# Fitting a nanobody to a bacterial nucleotidyltransferase domain

The target is a bacterial polymerase beta nucleotidyltransferase domain-containing protein, possibly a single domain of it.

Target sequence: MKYPTNITNLKDFLELFFKEKNKKVKIILFGSRARNSNTKHSDIDIAIISKEDISEEIVILKELLENSLLPQKVDIINFSKAPDSLKEEILKEGKVWIDLTK

Starting nanobody (VHH): DVQLVESGGGLVQAGGSLRLSCAASGFTLSDYWMYWGRQAPGKGREWVSDIIQDLDLTYYASSVKGRFTISRDNAKNTLYLQMNNLKPEDTALYYCVKKSTDSDGGIYLVWGQGTQVTVSS

Backbone model:
């Protein structure tokens, strides 16, 4: 699996990762990038929504991204386990970035 | 045009139940991320429950989990909130919300006018 080096190939990496794991997910951008208030150095805030348990996949994914050449920090949230205030933020301003649920 | 019309509110004693309805028109309700919010007197708006239609998943605020159930009836194009074991702190204006995307990819929300729920001790 080819590690990401920028935001564009991060999207391709995430799609391939969850397809190879056979996990149906929605991946939501939130935070400054969803608000269009980001700089190019801003963190990439994503929330992952699935009816399946994806806790193991998130641990693996964080490790893979730490070993990548991607300069931005990727903050990965399991939506089902997020605090109420964070769920509300994602509901109000989050944008569907990747949809593997058909 | 898009409309959301809530009903089913009222005055109820603590421990009681109510079922709220949100009749949707101008769009197919099942195609959208829908939620219930509420606003208590003197407080800000609070998320209560949502339904993610593509995944058939529902989520609840911690304060209502186990007591409230969100559902929909696609034939009637109506969103519901079943509220059981109601408490005085559930007193609020309840409204349904449609999460929409404009042609430029911007997120905007469409709210109903709300239905009042008052829970007496």
């Amino acid at each position: 699996m080819k590690y990401p080096t920028n935001i564009t190939n991060l999207k391709d990496f995430l799609e391939l990762f969850f397809k190879e794991k056979n996990k149906k997910v929605k991946i939501i951008l939130f935070g400054s990038r969803a608000r269009n208030s980001n700089t190019k150095h801003s963190d990439i805030d994503i929330a992952i929504i699935s009816k399946e348990d994806i806790s193991e996949e998130i641990v693996i994914l964080k490790e893979l991204l730490e070993n990548s050449l991607l300069p931005q920090k990727v903050d990965i949230i399991n939506f089902s386990k997020a605090p109420d205030s964070l769920k509300e933020e994602i509901l109000k301003e989050g944008k569907v970035w990747i949809d593997l649920t058909k | 045009d898009v409309q959301l019309v809530e009903s089913g509110g009222g005055l109820v004693q603590a421990g009681g139940s109510l079922r709220l309805s949100c009749a949707a028109s101008g769009f197919t309700l099942s195609d959208y991320w829908m939620y219930w919010g509420r606003q208590a007197p003197g407080k800000g708006r609070e998320w209560v429950s949502d339904i993610i239609q593509d995944l058939d998943l529902t989520y609840y605020a911690s304060s209502v989990k186990g007591r409230f159930t969100i559902s929909r009836d696609n034939a009637k194009n109506t969103l519901y909130l079943q509220m059981n074991n109601l408490k005085p702190e559930d007193t609020a204006l309840y409204y349904c919300v449609k999460k929409s995307t404009d042609s430029d990819g911007g997120i905007y929300l469409v709210w109903g006018q709300g239905t009042q729920v008052t829970v007496s001790s």

Residues are numbered sequentially along each chain, with no antibody numbering scheme. Every structure here is a computer prediction, and every outcome is computed from the modelled interface, not measured.

The site centers on a hydrophobic patch, where the target's strand residues I28 and I49 meet its helix residues F79 and L91. Charged residues surround it, including K26, K51, D84 and K95. The nanobody starts with W33 on the patch, framework residue W47 along the helix bearing L91, and CDR2 reaching from target K26 to S80. CDR3 meets the end of that helix and the strand beyond.

Each trial makes one or more replacements in the working design, the best so far, and is judged against it.

## CDR2 and its neighboring loops

Trial 1 combines L57D and Y59D in CDR2 with G105M in CDR3. Binder L57 rests against target S50 and K51, Y59 lies on target F79 and S80, and G105 grazes target K95. The combination is predicted to be very harmful. The variant has no reliable placement on the target, so its contacts are unknown. Trading two sizeable packing groups for short, charged aspartates is a plausible cause, but the three effects cannot be separated.

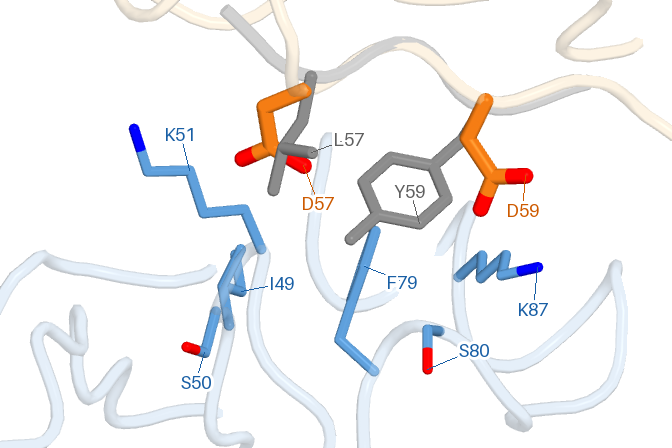
Binder replacements Y59D and L57D are laid onto the earlier pose, with old side chains gray, new ones orange, and target residues, including S50, K51, F79 and S80, blue. Throughout, dashed lines are the polar contacts of just the one model drawn; some don't hold up in repeat predictions, and the text doesn't count them.

Trial 2 makes L57Q alone, putting a polar amide where leucine meets the target's loop residues S50 and K51. This is predicted to be very harmful, and no dependable binding arrangement emerges. Although those target residues are polar, their carbon atoms, especially along the lysine, may offer a surface that suits leucine better.

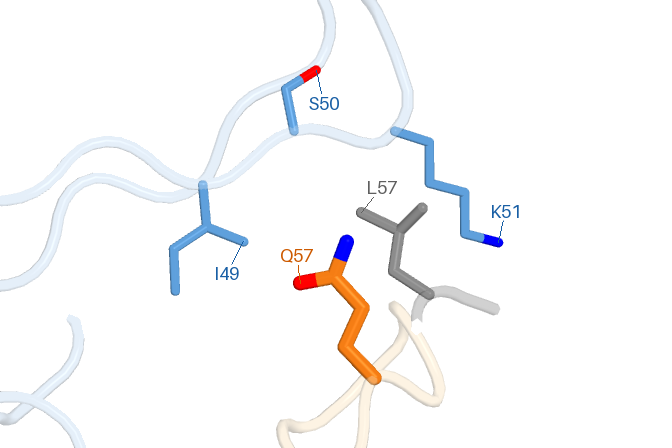
L57Q is shown beside target I49, S50 and K51.

Trial 3 moves one position along CDR2 with T58I. The threonine has no consistent contact with the target. The prediction is that this replacement is harmful, with the nanobody's position left uncertain. Contacts do not explain the result, though threonine may help support the neighboring binder residues L57 and Y59.

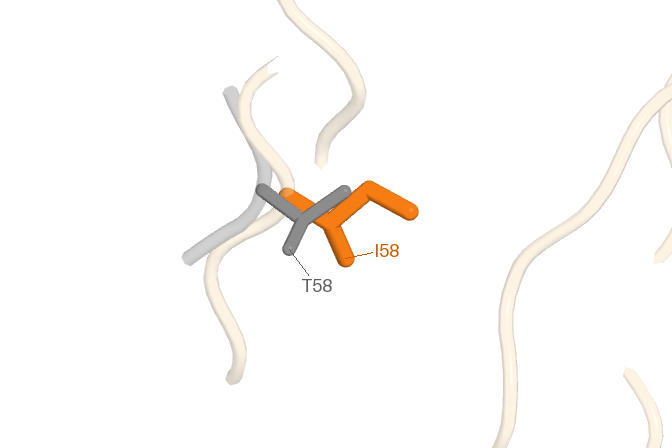
T58I is shown with no target residue near enough to draw.

Trial 4 makes W33I in CDR1, where tryptophan spans target I28, I49 and L91. The replacement is predicted to be very harmful, and the complex cannot be modelled with confidence. Isoleucine is hydrophobic too, so the patch probably calls for the breadth and reach of the indole ring as well as its nonpolar character.

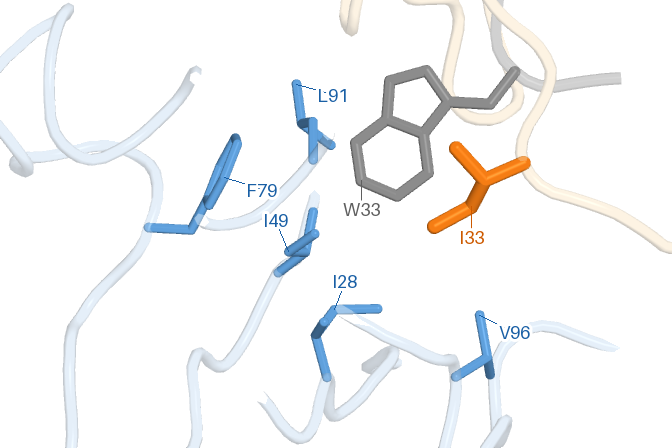
W33I faces target I28, I49, F79, L91 and V96.

## Polar contacts and the loops at the rim

Trial 5 brings together D54E, G105Y and L109E. In CDR2, D54 forms a salt bridge with target K26 while sitting near the like charge of target D99. In CDR3, G105 and L109 only brush target K95 and K92, respectively. The set is predicted to be harmful. Its placement is too uncertain to show whether either glutamate finds a lysine, and no single replacement can be blamed.

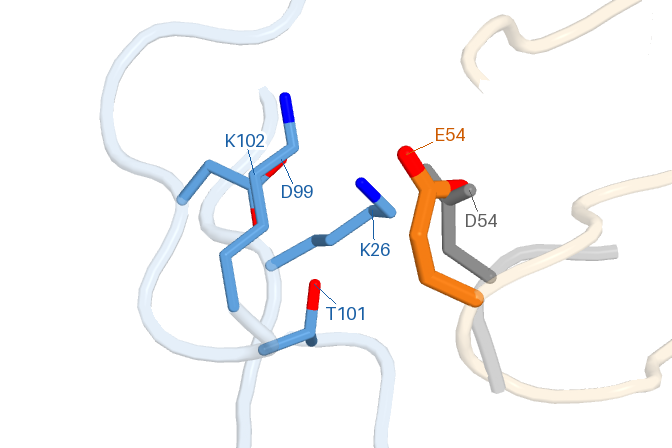
D54E is shown near target K26, D99, T101 and K102.

Trial 6 makes K99Q in CDR3. The binder's lysine leans on target L91 and donates hydrogen bonds to the backbone of target I90, L91 and G94. Glutamine is predicted to be very harmful here, leaving no trustworthy pose. The end of a helix exposes carbonyl oxygens that welcome a positive group, and a shorter, neutral side chain probably serves them poorly.

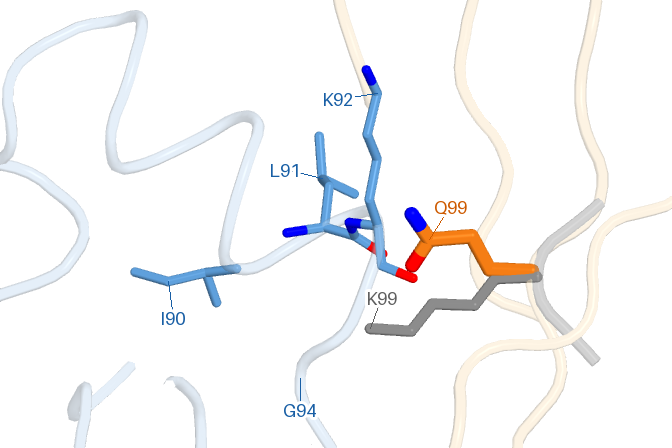
K99Q is laid onto the earlier pose beside target I90, L91, K92 and G94.

Trial 7 makes L57I, exchanging the leucine against target S50 and K51 for its isomer. The change is predicted to be very harmful, and the new contacts cannot be assigned. Isoleucine keeps the size and hydrophobicity but branches closer to the backbone, which suggests that shape or backbone preference matters at this position.

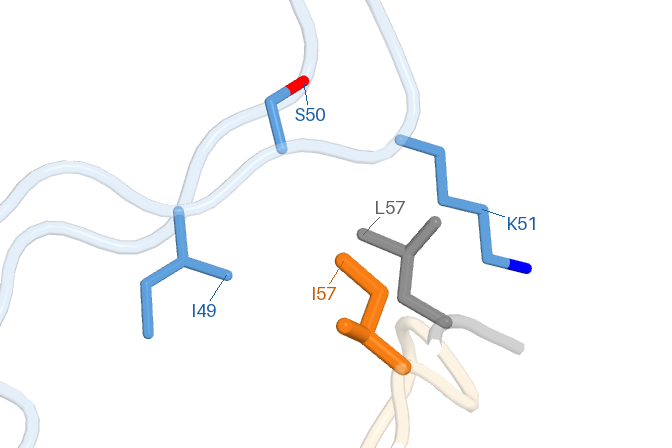
L57I appears next to target I49, S50 and K51.

Trial 8 makes L57N at the same contact with target S50 and K51. Asparagine branches at the same carbon as leucine but is polar. It is predicted to be very harmful, with no convincing placement of the binder. Read alongside the isoleucine result, this suggests that the position needs leucine's outline and its nonpolar surface together.

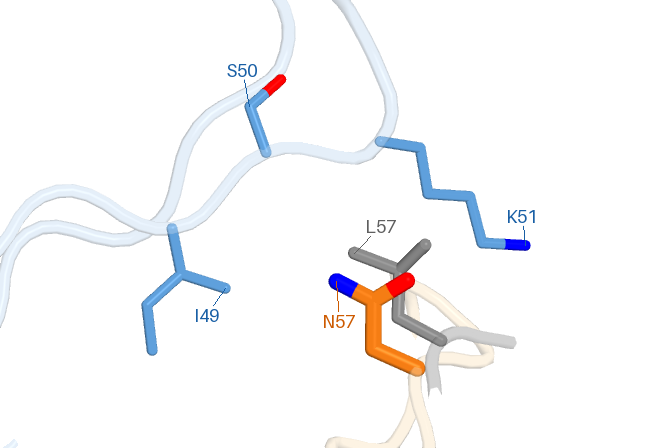
L57N is drawn with target I49, S50 and K51.

## Around target L91 and the helix end

Trial 9 makes D50I in CDR2, where the binder's aspartate lies against target L91. The replacement is predicted to be helpful and enters the working design. I50 touches the same leucine, while binder Y35 loses its contact there. Burying a carboxylate against a hydrocarbon strips away water without supplying a polar partner, and isoleucine probably removes that cost.

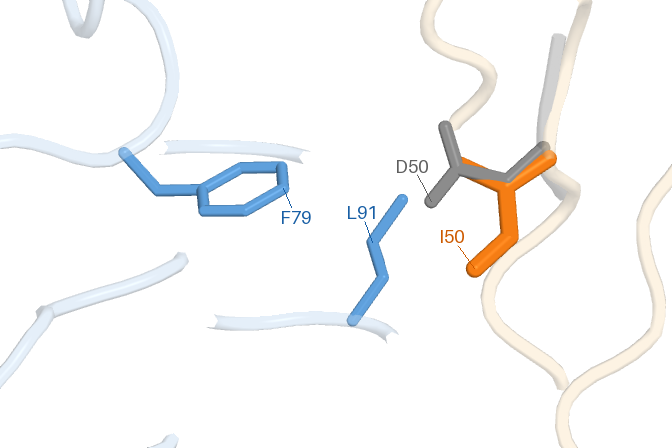
D50I is shown with target F79 and L91.

Trial 10 makes G105Q, adding a side chain to the CDR3 glycine that grazes target K95 in the starting complex. The change is predicted to be harmless but brings no gain, so the working design keeps glycine. Q105 makes no lasting contact with the target and probably stays in solvent.

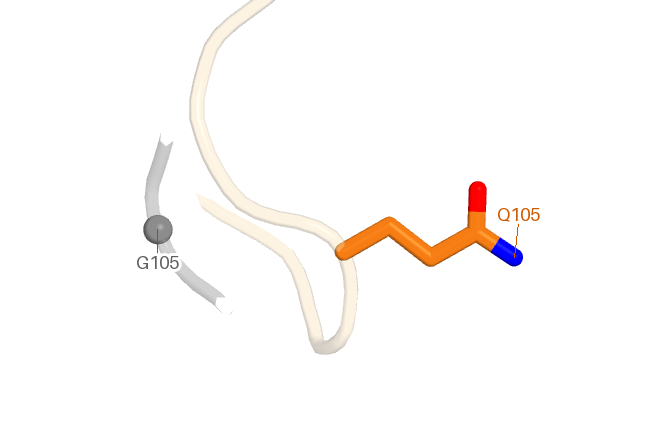
G105Q is shown with the old binder laid onto the new pose and no target residue close enough to draw.

Trial 11 makes K99R. In the working design, this lysine touches target L91 and hydrogen bonds to the backbone of L91 and G94. Arginine is predicted to be helpful and is carried forward with D50I. It keeps those contacts and restores the bond to the backbone of target I90 seen at the start. Its broad guanidinium group retains the positive charge and likely spans the carbonyls more readily than a single amino group can.

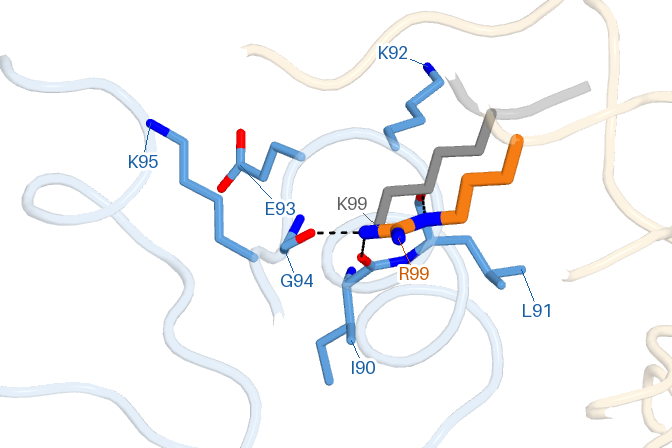
K99R sits beside the target segment from I90 to K95.

## The target's strands and their borders

Trial 12 makes D54W, putting a large aromatic group in place of the aspartate that pairs with target K26 near target D99. This is predicted to be very harmful, and the modelled complex becomes unreliable. Any relief from repulsion by D99 seems to be outweighed by the lost salt bridge, the added bulk, or both.

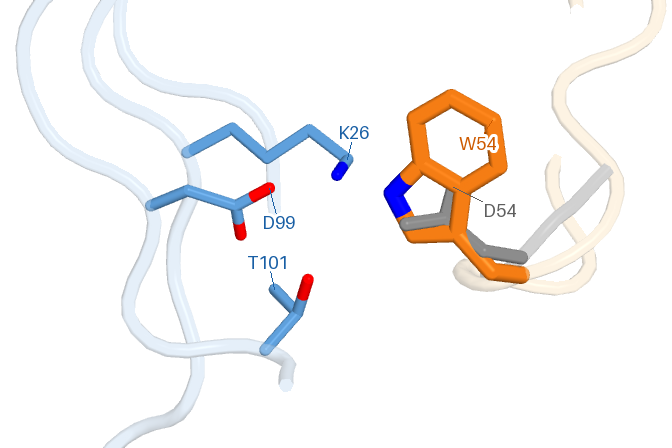
D54W is laid onto the earlier pose near target K26, D99 and T101.

Trial 13 makes L57Y, at a leucine that now rests on target K51. Tyrosine is predicted to be very harmful and yields no well-defined pose. A long, rigid ring may not fit against this loop. Together with the amide and isoleucine variants, it points to a narrow preference for leucine's size, shape and chemistry.

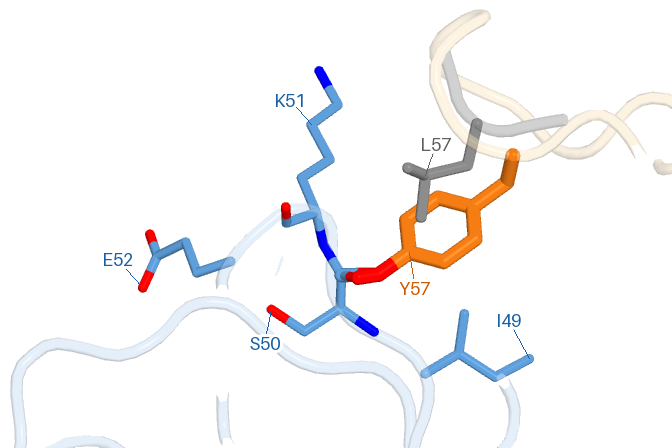
L57Y is shown alongside target I49, S50, K51 and E52.

Trial 14 makes W33E, placing an acid where tryptophan covers target I28, I49 and L91. The prediction is that it is very harmful. E33 gives up that packing and forms a salt bridge with target K26. Elsewhere, binder D56 pairs with target K51, and binder L55 gains contact with target I49. New salt bridges can look persuasive in a model, but these apparently cannot repay the loss of the ring from the hydrophobic patch.

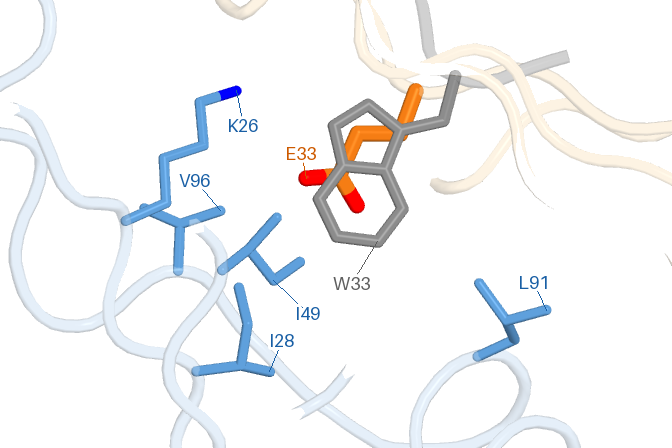
W33E is drawn with target K26, I28, I49, L91 and V96.

Trial 15 makes Y59W, enlarging the aromatic residue that now lies against target F79, S80 and K87. The replacement is predicted to be very harmful, and where the nanobody sits becomes unclear. The wider indole may fit badly, or the tyrosine hydroxyl may matter in a way the contacts do not reveal.

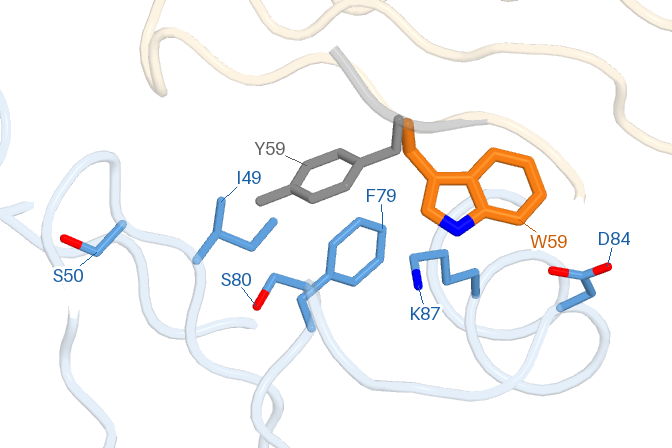
Y59W is laid onto the earlier pose among target residues including F79, S80, D84 and K87.

Trial 16 makes D54E on its own, lengthening the acid that pairs with target K26 and lies close to target D99. It is predicted to be harmful. E54 keeps the salt bridge and escapes the nearby like charge, and binder L55 gains a backbone hydrogen bond with target K51. These favorable-looking contacts do not explain the outcome. The longer side chain may be costlier to hold in place, or may suit the CDR2 turn less well.

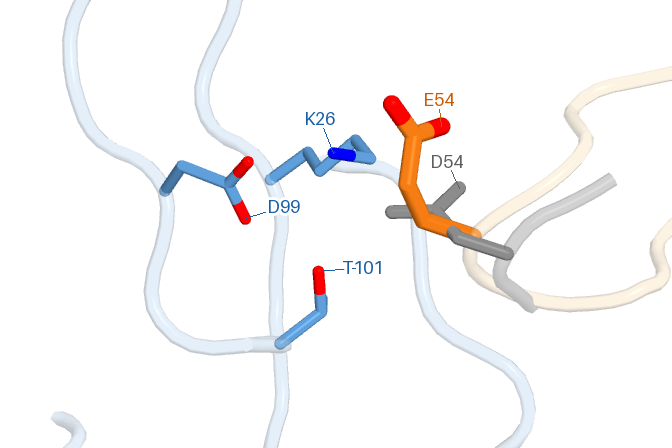
D54E appears beside target K26, D99 and T101.

Trial 17 changes each CDR, with Y35L, Q53N and G106D. None of the old residues has a persistent target contact in the working design. Together the replacements are predicted to be helpful, and all are kept. L35 settles against target L91, N53 lightly touches target K26, and D106 forms a salt bridge with target K95. Binder I52 also shifts its contact from target I49 to K26, and binder I107 from target K95 to K92. Nonpolar packing at the center and a charge pair at the rim are both plausible gains, but no variant isolates either one.

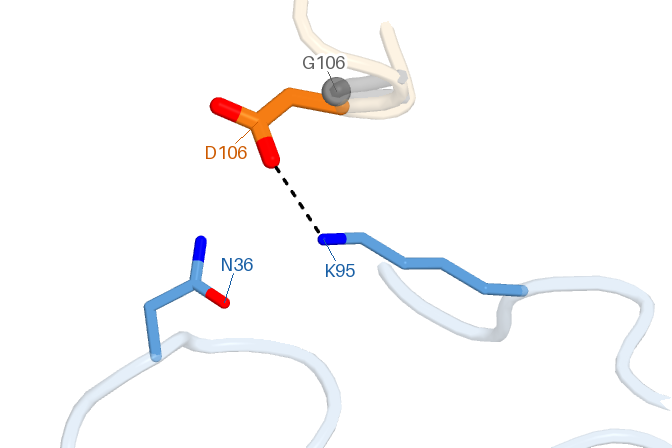
G106D is shown with target N36 and K95.

## The interface as a whole

The best design overall carries Y35L, D50I, Q53N, K99R and G106D. Taken together, these replacements are predicted to be very helpful relative to the start, although confidence in the modelled interface is only moderate.

Final nanobody: DVQLVESGGGLVQAGGSLRLSCAASGFTLSDYWMLWGRQAPGKGREWVSIIINDLDLTYYASSVKGRFTISRDNAKNTLYLQMNNLKPEDTALYYCVKRSTDSDGDIYLVWGQGTQVTVSS

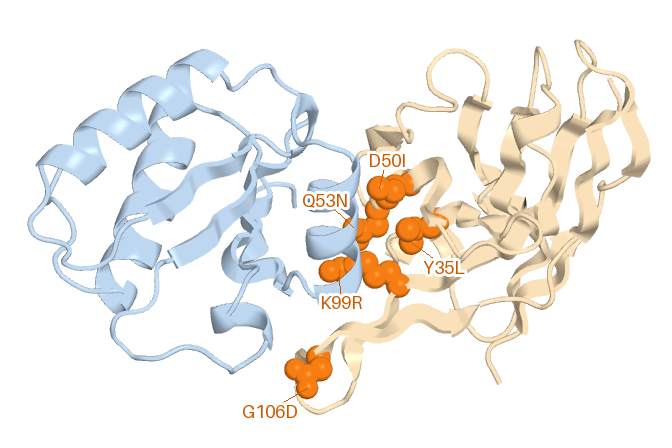
The whole final complex is shown with the target pale blue, the binder pale orange, and the side chains that differ from the start as orange spheres.

The predictions favor a binder that covers the target's I28, I49 and L91 with nonpolar surface. That means a broad tryptophan at binder position 33 and isoleucine in preference to aspartate at 50. Beside the patch, they favor leucine at 57 against target S50 and K51, and tyrosine at 59 against target F79, S80 and K87. Framework residues W47 and S62 also engage the target around D84, but no trial tests them.

Among the polar contacts, the predictions favor a positive hydrogen bond donor at binder position 99, arginine over lysine, facing the backbone at the helix end. At 54 they favor a short aspartate paired with target K26. Binder L35, N53 and D106 are supported only as a group, while position 105 tolerates glutamine without benefit.

The changes to avoid are shrinking or charging binder W33, neutralizing position 99, enlarging D54, and giving up central packing for salt bridges at the rim. Even modest replacements such as L57I, T58I and Y59W are predicted to be harmful, so along CDR2 this target appears to select for side-chain shape as well as chemical class.